How does a binder grip a surface where greasy side chains sit right beside charged ones? This site, on a RelE/ParE family toxin of a type II toxin-antitoxin system from Verrucomicrobiota, has leucine, isoleucine and tyrosine on its strands, with acids and bases on the surrounding loops and helix. Our binder, a nanobody, has to accommodate both.

Target sequence: MIRVLLSERIKKTAGKLPPDVREKASQAIADVGPAFGDPHQHRGLGLRKLARRSYEVRVHLQWRVVFIYDGKTLIAYDVMNHDEVLLWLRGQRK

Starting nanobody: DVQLVESGGGLVQPGGSLRLSCAASESPFSRDIMAWYRQGPGEQRELVAVIFYDGDIVYADSVKGRFTISRDNAKNMVYLLMSNLRPEDTAVYYCNRLDDEPWGQGTQVTVSS

Here is the predicted structure of the unmutated complex.
Amino acid sequence: MIRVLLSERIKKTAGKLPPDVREKASQAIADVGPAFGDPHQHRGLGLRKLARRSYEVRVHLQWRVVFIYDGKTLIAYDVMNHDEVLLWLRGQRK
Amino acid sequence: DVQLVESGGGLVQPGGSLRLSCAASESPFSRDIMAWYRQGPGEQRELVAVIFYDGDIVYADSVKGRFTISRDNAKNMVYLLMSNLRPEDTAVYYCNRLDDEPWGQGTQVTVSS
């Protein structure tokens, strides 16, 4: 089971989300650790690789939970919309 | 070649404090996600703290409230202030970019009475 840590950023973002989105984001975070590394379960969760170490899980029509993976530990970094994910990826070193 | 040099380790008593330093020699440091890892005797290397290029921070649960990570981009430095140290914090501490190689020599922290 992959360990999942929460950023301080996602904690603040979660408090501002509509209750139903927040609940879905929380569930995605709980589900990703057990499923990570199993391609069948990735598809069931909607877990997608975005870049070398970045992943997303869609939790609503417009919302994604973004994760960073260091080879052993997942970090739930933030909840973003599609455009925010694109901007965030452009700011990262490849 | 980019090199990361850890320093500041030592022998301390339980409850003590240490400040670890990480110096980068040649890097666009300000854009890197930097992390401290540690490896205890017979254990796998584990993530301790992460500092992002925008200043956001993540801590492992085992060190939250006791350790503080910080960075000084002007000096290409990352720091780990460790307080209220416990015997289980005994490990070699490594600084690196997140998910990167190679690893430096690390700096030994030993917490023992």
């Amino acid at each position: 089971m992959i360990r999942v840590l929460l950023s301080e950023r996602i904690k603040k973002t979660a408090g501002k989300l509509p209750p139903d989105v927040r609940e879905k984001a929380s569930q995605a975070i709980a589900d990703v650790g057990p499923a990570f590394g199993d391609p069948h379960q990735h598809r069931g969760l909607g877990l997608r690789k975005l870049a070398r170490r970045s992943y997303e899980v869609r939790v609503h029509l417009q919302w994604r939970v973004v994760f960073i993976y260091d080879g052993k530990t997942l970090i739930a970094y933030d909840v973003m919309n599609h455009d925010e994910v694109l901007l965030w990826l452009r700011g990262q070193r490849k | 070649d980019v090199q990361l040099v850890e320093s500041g380790g030592g022998l301390v008593q339980p409850g003590g404090s240490l400040r670890l330093s990480c110096a980068a020699s040649e890097s666009p440091f300000s854009r890197d996600i930097m992390a401290w890892y540690r490896q205890g005797p017979g254990e796998q290397r584990e993530l301790v703290a992460v500092i992002f290029y925008d200043g956001d921070i993540v801590y492992a649960d085992s060190v939250k409230g006791r350790f503080t990570i910080s960075r000084d981009n002007a000096k290409n430095m990352v720091y780990l202030l460790m307080s209220n140290l416990r015997p289980e914090d005994t490990a070699v501490y490594y600084c690196n970019r997140l998910d990167d190689e190679p690893w430096g020599q690390g700096t030994q922290v030993t917490v023992s009475s």

All structures and binding effects here are computed, and would take experiments to confirm. Every mutation is in the binder, and numbering runs sequentially along each chain, without an antibody numbering scheme.

## Mutant 1: V58A

In the starting design, our first running best, Val58 of CDR2 rests against the target's Leu5 and Ser7. Introducing V58A greatly increases predicted affinity, and the mutation is carried forward.

Ala58 only grazes the target's Leu6, Ser7 and Ile75, but its neighbors gain: binder Leu47 and Val50 now pack on Ile75, and binder Asp56 hydrogen-bonds to Ser7. Removing two methyl groups probably lets the surfaces settle closer.

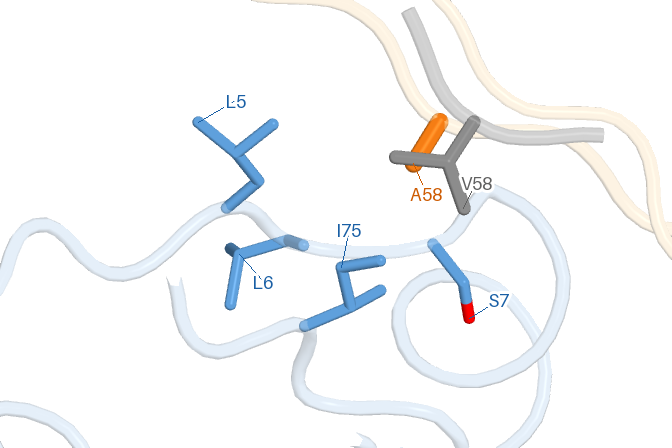
V58A beside target Leu5, Leu6, Ser7 and Ile75, with the old side chain gray, the new one orange and target residues blue. The close-ups each come from a single predicted structure, whose polar contacts are dashed; only those that persist from model to model count as bonds in the text.

## Mutant 2: D99G

Asp99 of CDR3 lies against another acid, the target's Asp70. The D99G variant is predicted to bind more avidly than the running best, and takes its place.

Gly99 makes a backbone hydrogen bond to the target's Arg53, and binder Asp100 forms a salt bridge with that arginine. Binder Tyr53 also gains a hydrogen bond to target Gln92. Removing the acid plausibly relieves repulsion and lets the loop adjust.

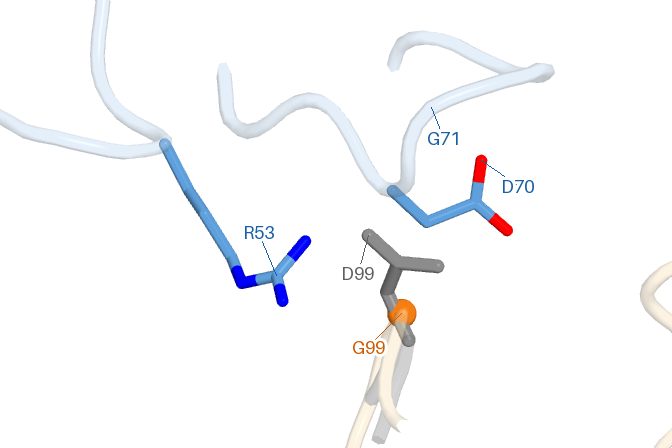
D99G with target Arg53, Asp70 and Gly71.

## Mutant 3: D32R

Asp32 of CDR1 forms a salt bridge with the target's Arg93, and D32R reverses its charge. Predicted binding verdict: steady. The mutation is not kept.

Arg32 finds no lasting contact. The bridge seems to be worth little, perhaps because Arg93 sits near the end of its chain, where water can compete.

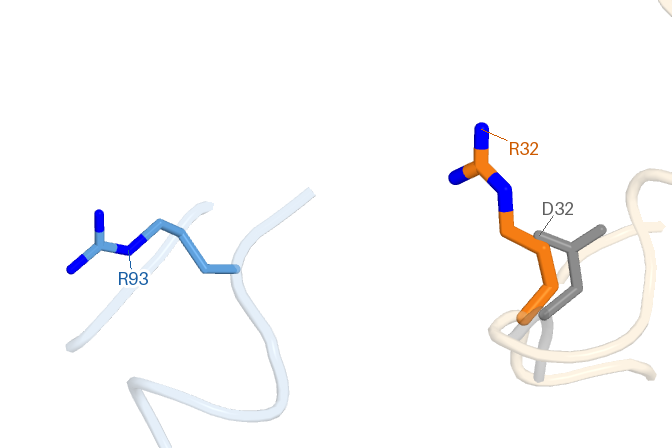
D32R with target Arg93.

## Mutant 4: L98I

Leu98 of CDR3 packs against the target's Asp70 and Ile75. The L98I variant is expected to show binding on par with the running best, so leucine stays.

Ile98 touches target Ile68 and Asp70, and its backbone hydrogen-bonds to Arg53. Binder Ile33 also reaches Ile68, while binder Tyr53 loses its bond to Gln92. These similarly sized hydrophobic residues appear to offer an even trade.

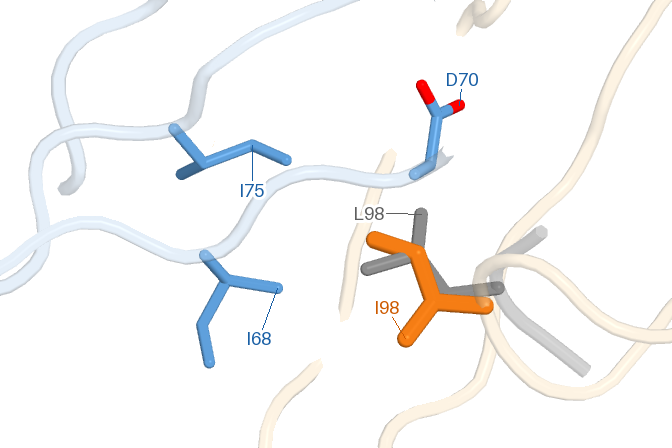
L98I with target Ile68, Asp70 and Ile75.

## Mutant 5: D54N and I57F

In CDR2, Asp54 forms a salt bridge with the target's Arg9 and a hydrogen bond to Tyr77. Ile57 packs on target Glu8, and their backbones share a hydrogen bond. Introducing D54N and I57F together leaves predicted affinity about unchanged, and neither is kept.

Asn54 holds Tyr77 but loses the bridge, while Phe57 preserves both contacts with Glu8, as suits a bond made through the backbone. The pair is tolerated, though one mutation could be offsetting the other.

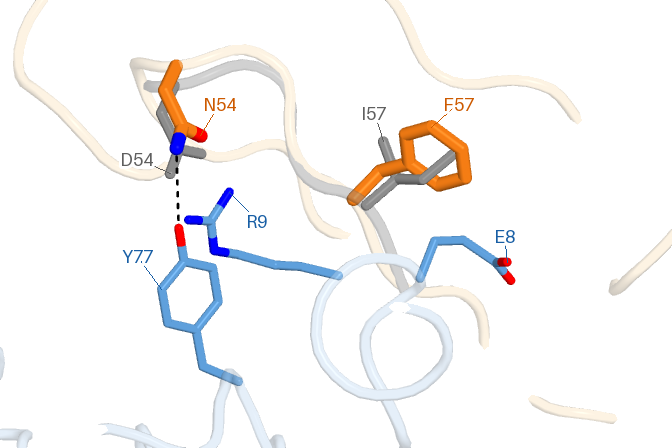
D54N and I57F with target Glu8, Arg9 and Tyr77.

## Mutant 6: Y59F

Tyr59 of CDR2 just brushes the target's Leu5. The Y59F variant is predicted to bind about as well as the running best, which stays in place.

Phe59 lightly touches target Leu5 and Leu6. The missing hydroxyl had no evident partner on the target, which may explain the indifference.

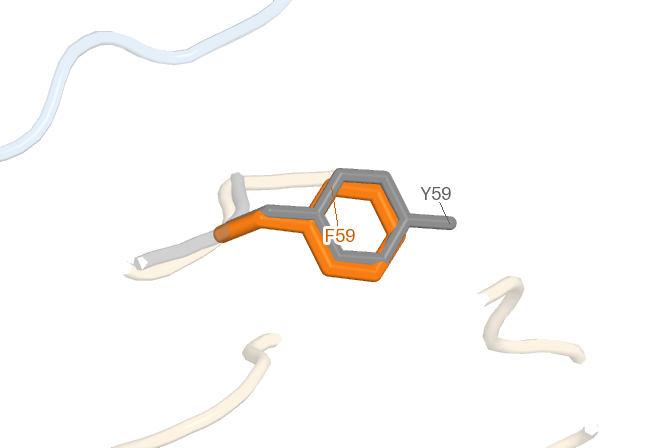
Y59F, with no target residue near enough to be drawn.

## Mutant 7: G99R

Gly99 hydrogen-bonds to the target's Arg53 through its backbone, and G99R adds a long, positive side chain. Predicted binding verdict: steady. Glycine remains.

Arg99 forms a salt bridge with target Asp70, but also lies against the positive Lys72, which loses its hydrogen bond to the backbone of binder Arg45. Attraction and repulsion may roughly cancel.

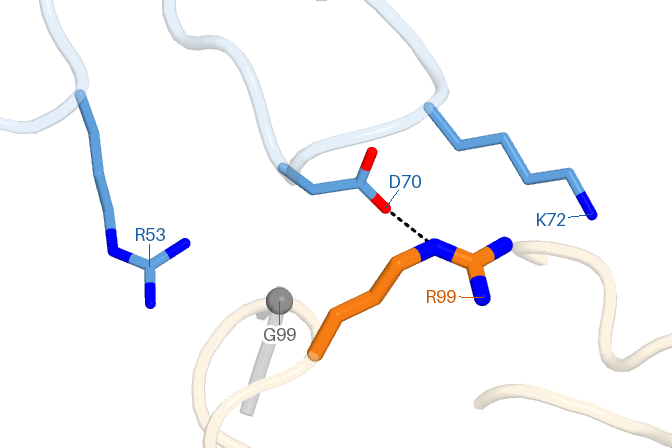
G99R with target Arg53, Asp70 and Lys72.

## Mutant 8: P28F

Pro28 of CDR1 makes only glancing contact with the target's Arg93. The P28F variant is expected to bind on par with the running best, and is set aside.

Phe28 has no stable partner, although binder Tyr53 picks up a hydrogen bond to target Trp88. A hydrophobic ring is unlikely to help with nothing to bury itself against.

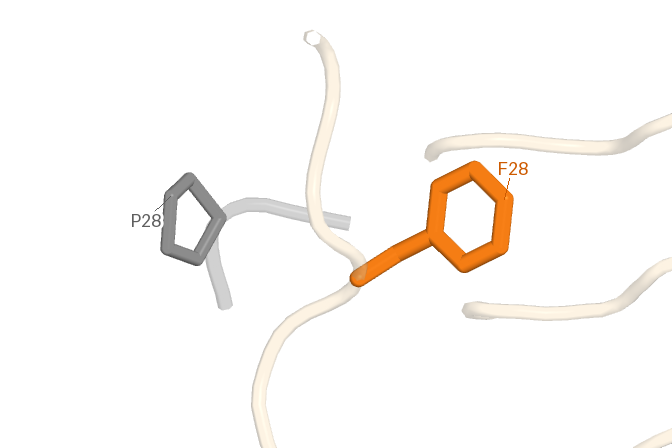
P28F, with the old binder laid onto the new pose and no target residue close enough to be drawn.

## Mutant 9: G99F

Back in CDR3, Gly99 holds the target's Arg53 by a backbone hydrogen bond. Introducing G99F sharply decreases predicted affinity, and the mutation is dropped.

Phe99 keeps that bond and packs against target Arg53, Ile68, Tyr69 and Asp70. Elsewhere, binder Phe52 loses Ile75, and binder Tyr53 and Asp56 lose hydrogen bonds to Gln92 and the Glu8 backbone. Unlike flexible arginine, the rigid ring may wedge CDR2 out of position, and it offers Asp70 no countercharge.

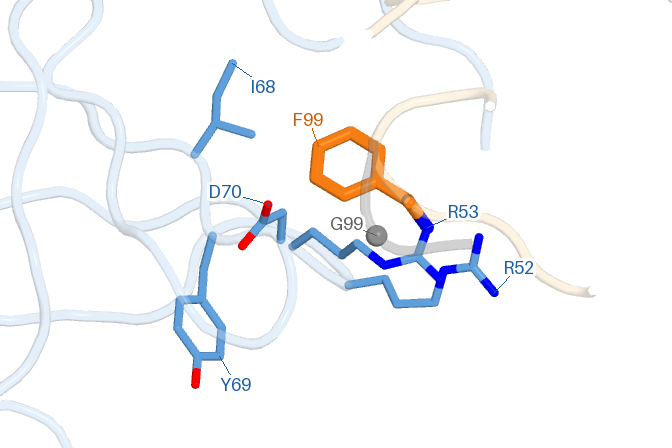
G99F with target Arg52, Arg53, Ile68, Tyr69 and Asp70.

## Mutant 10: A58W

Ala58 lightly touches the target's Leu6, Ser7 and Ile75. The A58W variant is predicted to bind far less avidly than the running best, so alanine stays.

No reliable bound arrangement emerges, leaving no new contacts to interpret. Tryptophan is probably too big for a spot where even valine seemed crowded.

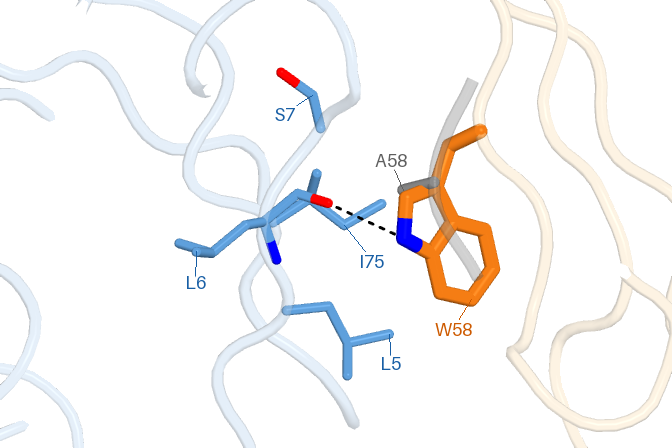
A58W with target Leu5, Leu6, Ser7 and Ile75.

## Mutant 11: P28I

Pro28 skims the target's Arg93, and P28I substitutes a branched hydrophobic side chain. Predicted binding verdict: steady. Proline is retained.

Like phenylalanine, Ile28 makes no persistent contact, suggesting that this position lies outside the working interface. CDR3 reshuffles at no apparent net cost, with binder Asp100 gaining a bridge to target Arg52 and binder Gly99 losing its bond to Arg53.

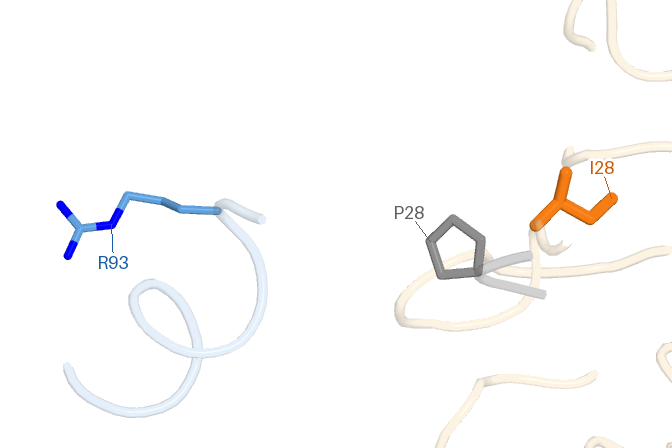
P28I with target Arg93.

## Mutant 12: Y53S and Y59F

In CDR2, Tyr53 hydrogen-bonds to the target's Gln92, and Tyr59 grazes Leu5. The variant with Y53S and Y59F is expected to show stronger binding than the running best, and both mutations are carried forward.

Ser53 has no regular partner, Phe59 brushes target Leu5 and Leu6, and binder Leu98 gains packing on Ile68. Since Y59F alone was neutral, the benefit probably comes from Y53S or from the combination. Shedding the ring may ease the fit, though the contacts give no clear explanation.

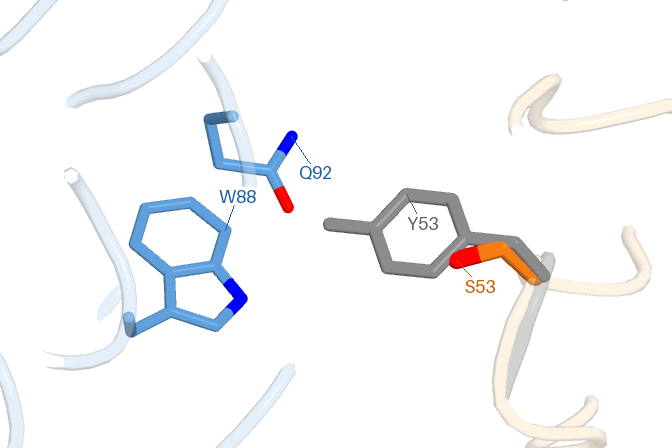
The Y53S mutation with target Trp88 and Gln92.

## Mutant 13: F52A and I57T

Phe52 of CDR2 covers the target's Ile68, Ile75 and Tyr77, while Ile57 packs on Glu8 and bonds to its backbone. Introducing F52A and I57T decreases predicted affinity, and both are discarded.

Ala52 reaches only Tyr77, and Thr57 keeps the backbone bond without the packing. Binder Asp56 loses its Arg9 bridge and its bond to the Glu8 backbone, while CDR1 gains contacts with target Arg93. Lost hydrophobic burial is a likely cause, but the blame cannot be divided between the mutations.

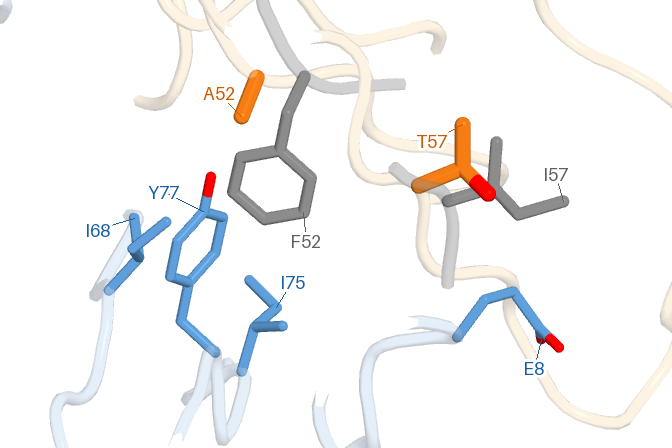
F52A and I57T with target Glu8, Ile68, Ile75 and Tyr77.

## Mutant 14: F59Y and G99D

Phe59 skims the target's Leu5 and Leu6, and Gly99 bonds to Arg53. With F59Y and G99D restoring both starting residues, the variant is predicted to bind less avidly than the running best, which stands.

Tyr59 barely reaches Leu5. Asp99 again lies against target Asp70, and both the backbone bond at this position and binder Asp100's bridge to Arg53 disappear. The earlier single mutants at these positions make the returning acid the likelier cause.

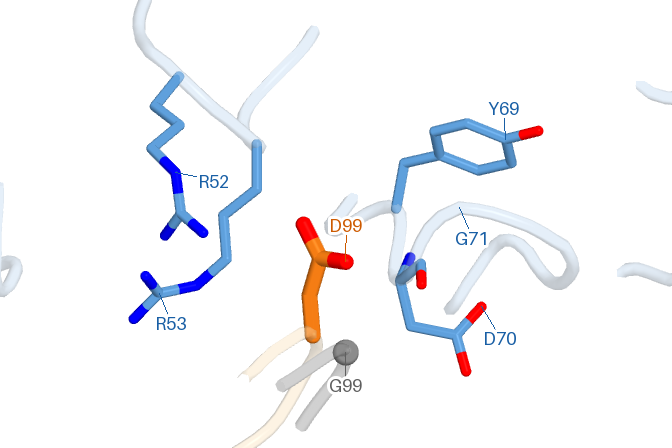
The G99D mutation with target Arg52, Arg53, Tyr69, Asp70 and Gly71.

## Mutant 15: F59W

Phe59 sits just within reach of the target's Leu5 and Leu6, and F59W enlarges its ring. Predicted binding verdict: worsened. Phenylalanine stays.

Trp59 adds only a faint touch on target Glu8. Meanwhile binder Phe52 loses Ile68, and binder Asp56 loses its hold on the Glu8 backbone and its Arg9 bridge. Where a single ring fits, a double ring may nudge CDR2 out of register.

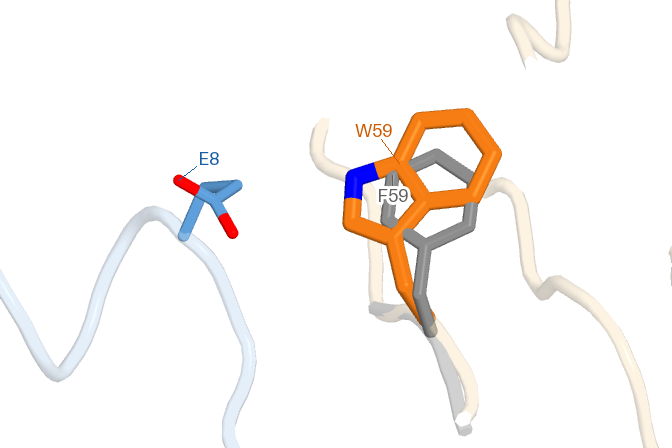
F59W with target Glu8.

## Mutant 16: A58F

Ala58 sits lightly against the target's Leu6, Ser7 and Ile75. The A58F variant is expected to show much weaker binding than the running best, and is not kept.

Phe58 packs on target Leu5, Ser7 and Ile75, but binder Val50 and Phe52 lose Ile75, and binder Leu47 loses Thr73. The ring seems to prop the interface open, and new CDR1 contacts with target Arg93 do not compensate.

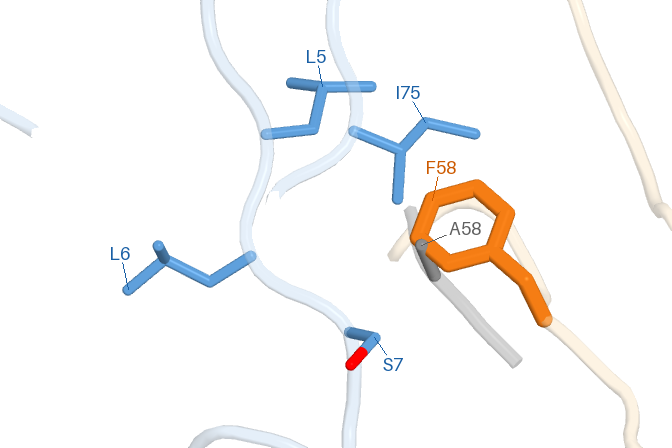
A58F with target Leu5, Leu6, Ser7 and Ile75.

## Mutant 17: A58H

A58H places a polar ring where Ala58 grazes the target's Leu6, Ser7 and Ile75. Introducing it greatly decreases predicted affinity, so alanine remains.

The bound arrangement is too uncertain to read contacts from. With valine, tryptophan, phenylalanine and histidine all trailing alanine, limited space is the simplest explanation.

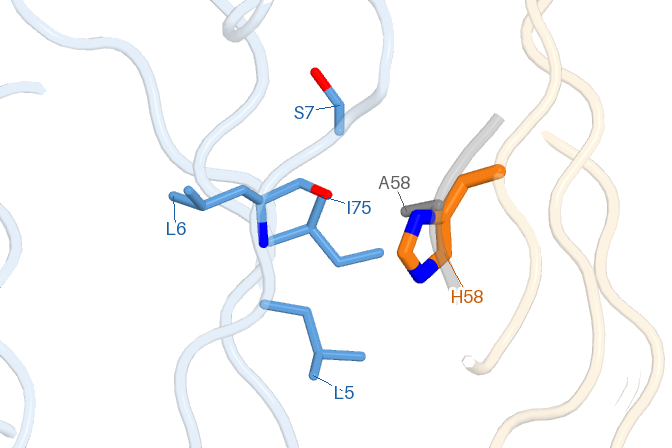
A58H with target Leu5, Leu6, Ser7 and Ile75.

## Mutant 18: D56R

Asp56 of CDR2 hydrogen-bonds to the target's Ser7 and the backbone of Glu8 and Arg9. It also packs on Arg9 and Tyr77 and forms a salt bridge with Arg9. The D56R variant is predicted to bind about as well as the running best, and aspartate is retained.

Arg56 sits near the like-charged Arg9, which also loses its bridge to binder Asp54. However, the new side chain keeps the packing, hydrogen-bonds to Tyr77 and forms a bridge with target Asp78. One polar network apparently substitutes for another.

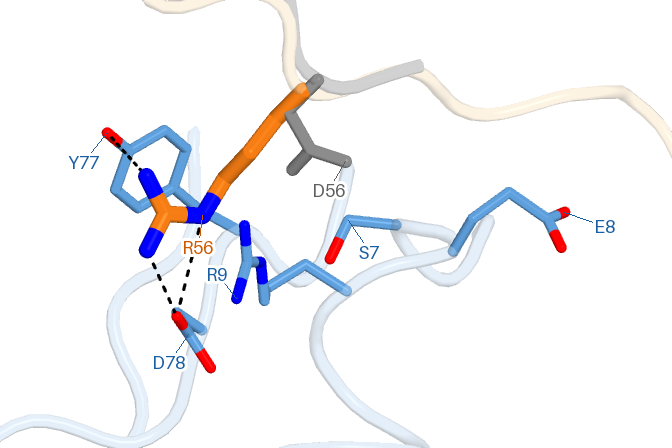
D56R with target Ser7, Glu8, Arg9, Tyr77 and Asp78.

## What this target wants

The best design overall is mutant 12, carrying Y53S, V58A, Y59F and D99G. It is predicted to bind far better than the starting nanobody, with a confidently modelled interface.

Final nanobody: DVQLVESGGGLVQPGGSLRLSCAASESPFSRDIMAWYRQGPGEQRELVAVIFSDGDIAFADSVKGRFTISRDNAKNMVYLLMSNLRPEDTAVYYCNRLGDEPWGQGTQVTVSS

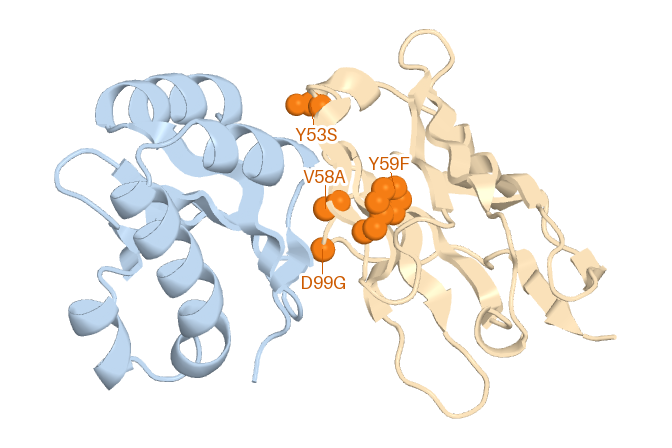
The whole final complex, with the target pale blue, the binder pale orange and side chains that differ from the start as orange spheres.

The predictions favor a close hydrophobic fit over the target's strands. Binder Leu47, Val50, Phe52 and Leu98 converge on target Ile75, with Phe52 also covering Ile68 and Tyr77. Position 98 accepts isoleucine too. Above all, this fit appears to need a tiny side chain at binder position 58, where alanine leads everything tried.

Polar contacts surround that core. Binder Asp54 and Asp56 engage target Arg9, Ile57 bonds to the Glu8 backbone, Tyr37 bonds to Asp70, and Gly99 and Asp100 hold Arg53. Glycine suits binder position 99, with arginine tolerated, and serine at 53 works well alongside phenylalanine at 59. Individual salt bridges look negotiable, and the CDR1 mutations make little difference.

The predictions argue against rings at binder position 58, phenylalanine or aspartate at 99, tryptophan at 59, and trimming Phe52 and Ile57 together. On this surface, a side chain that gains contacts of its own can cost its neighbors more.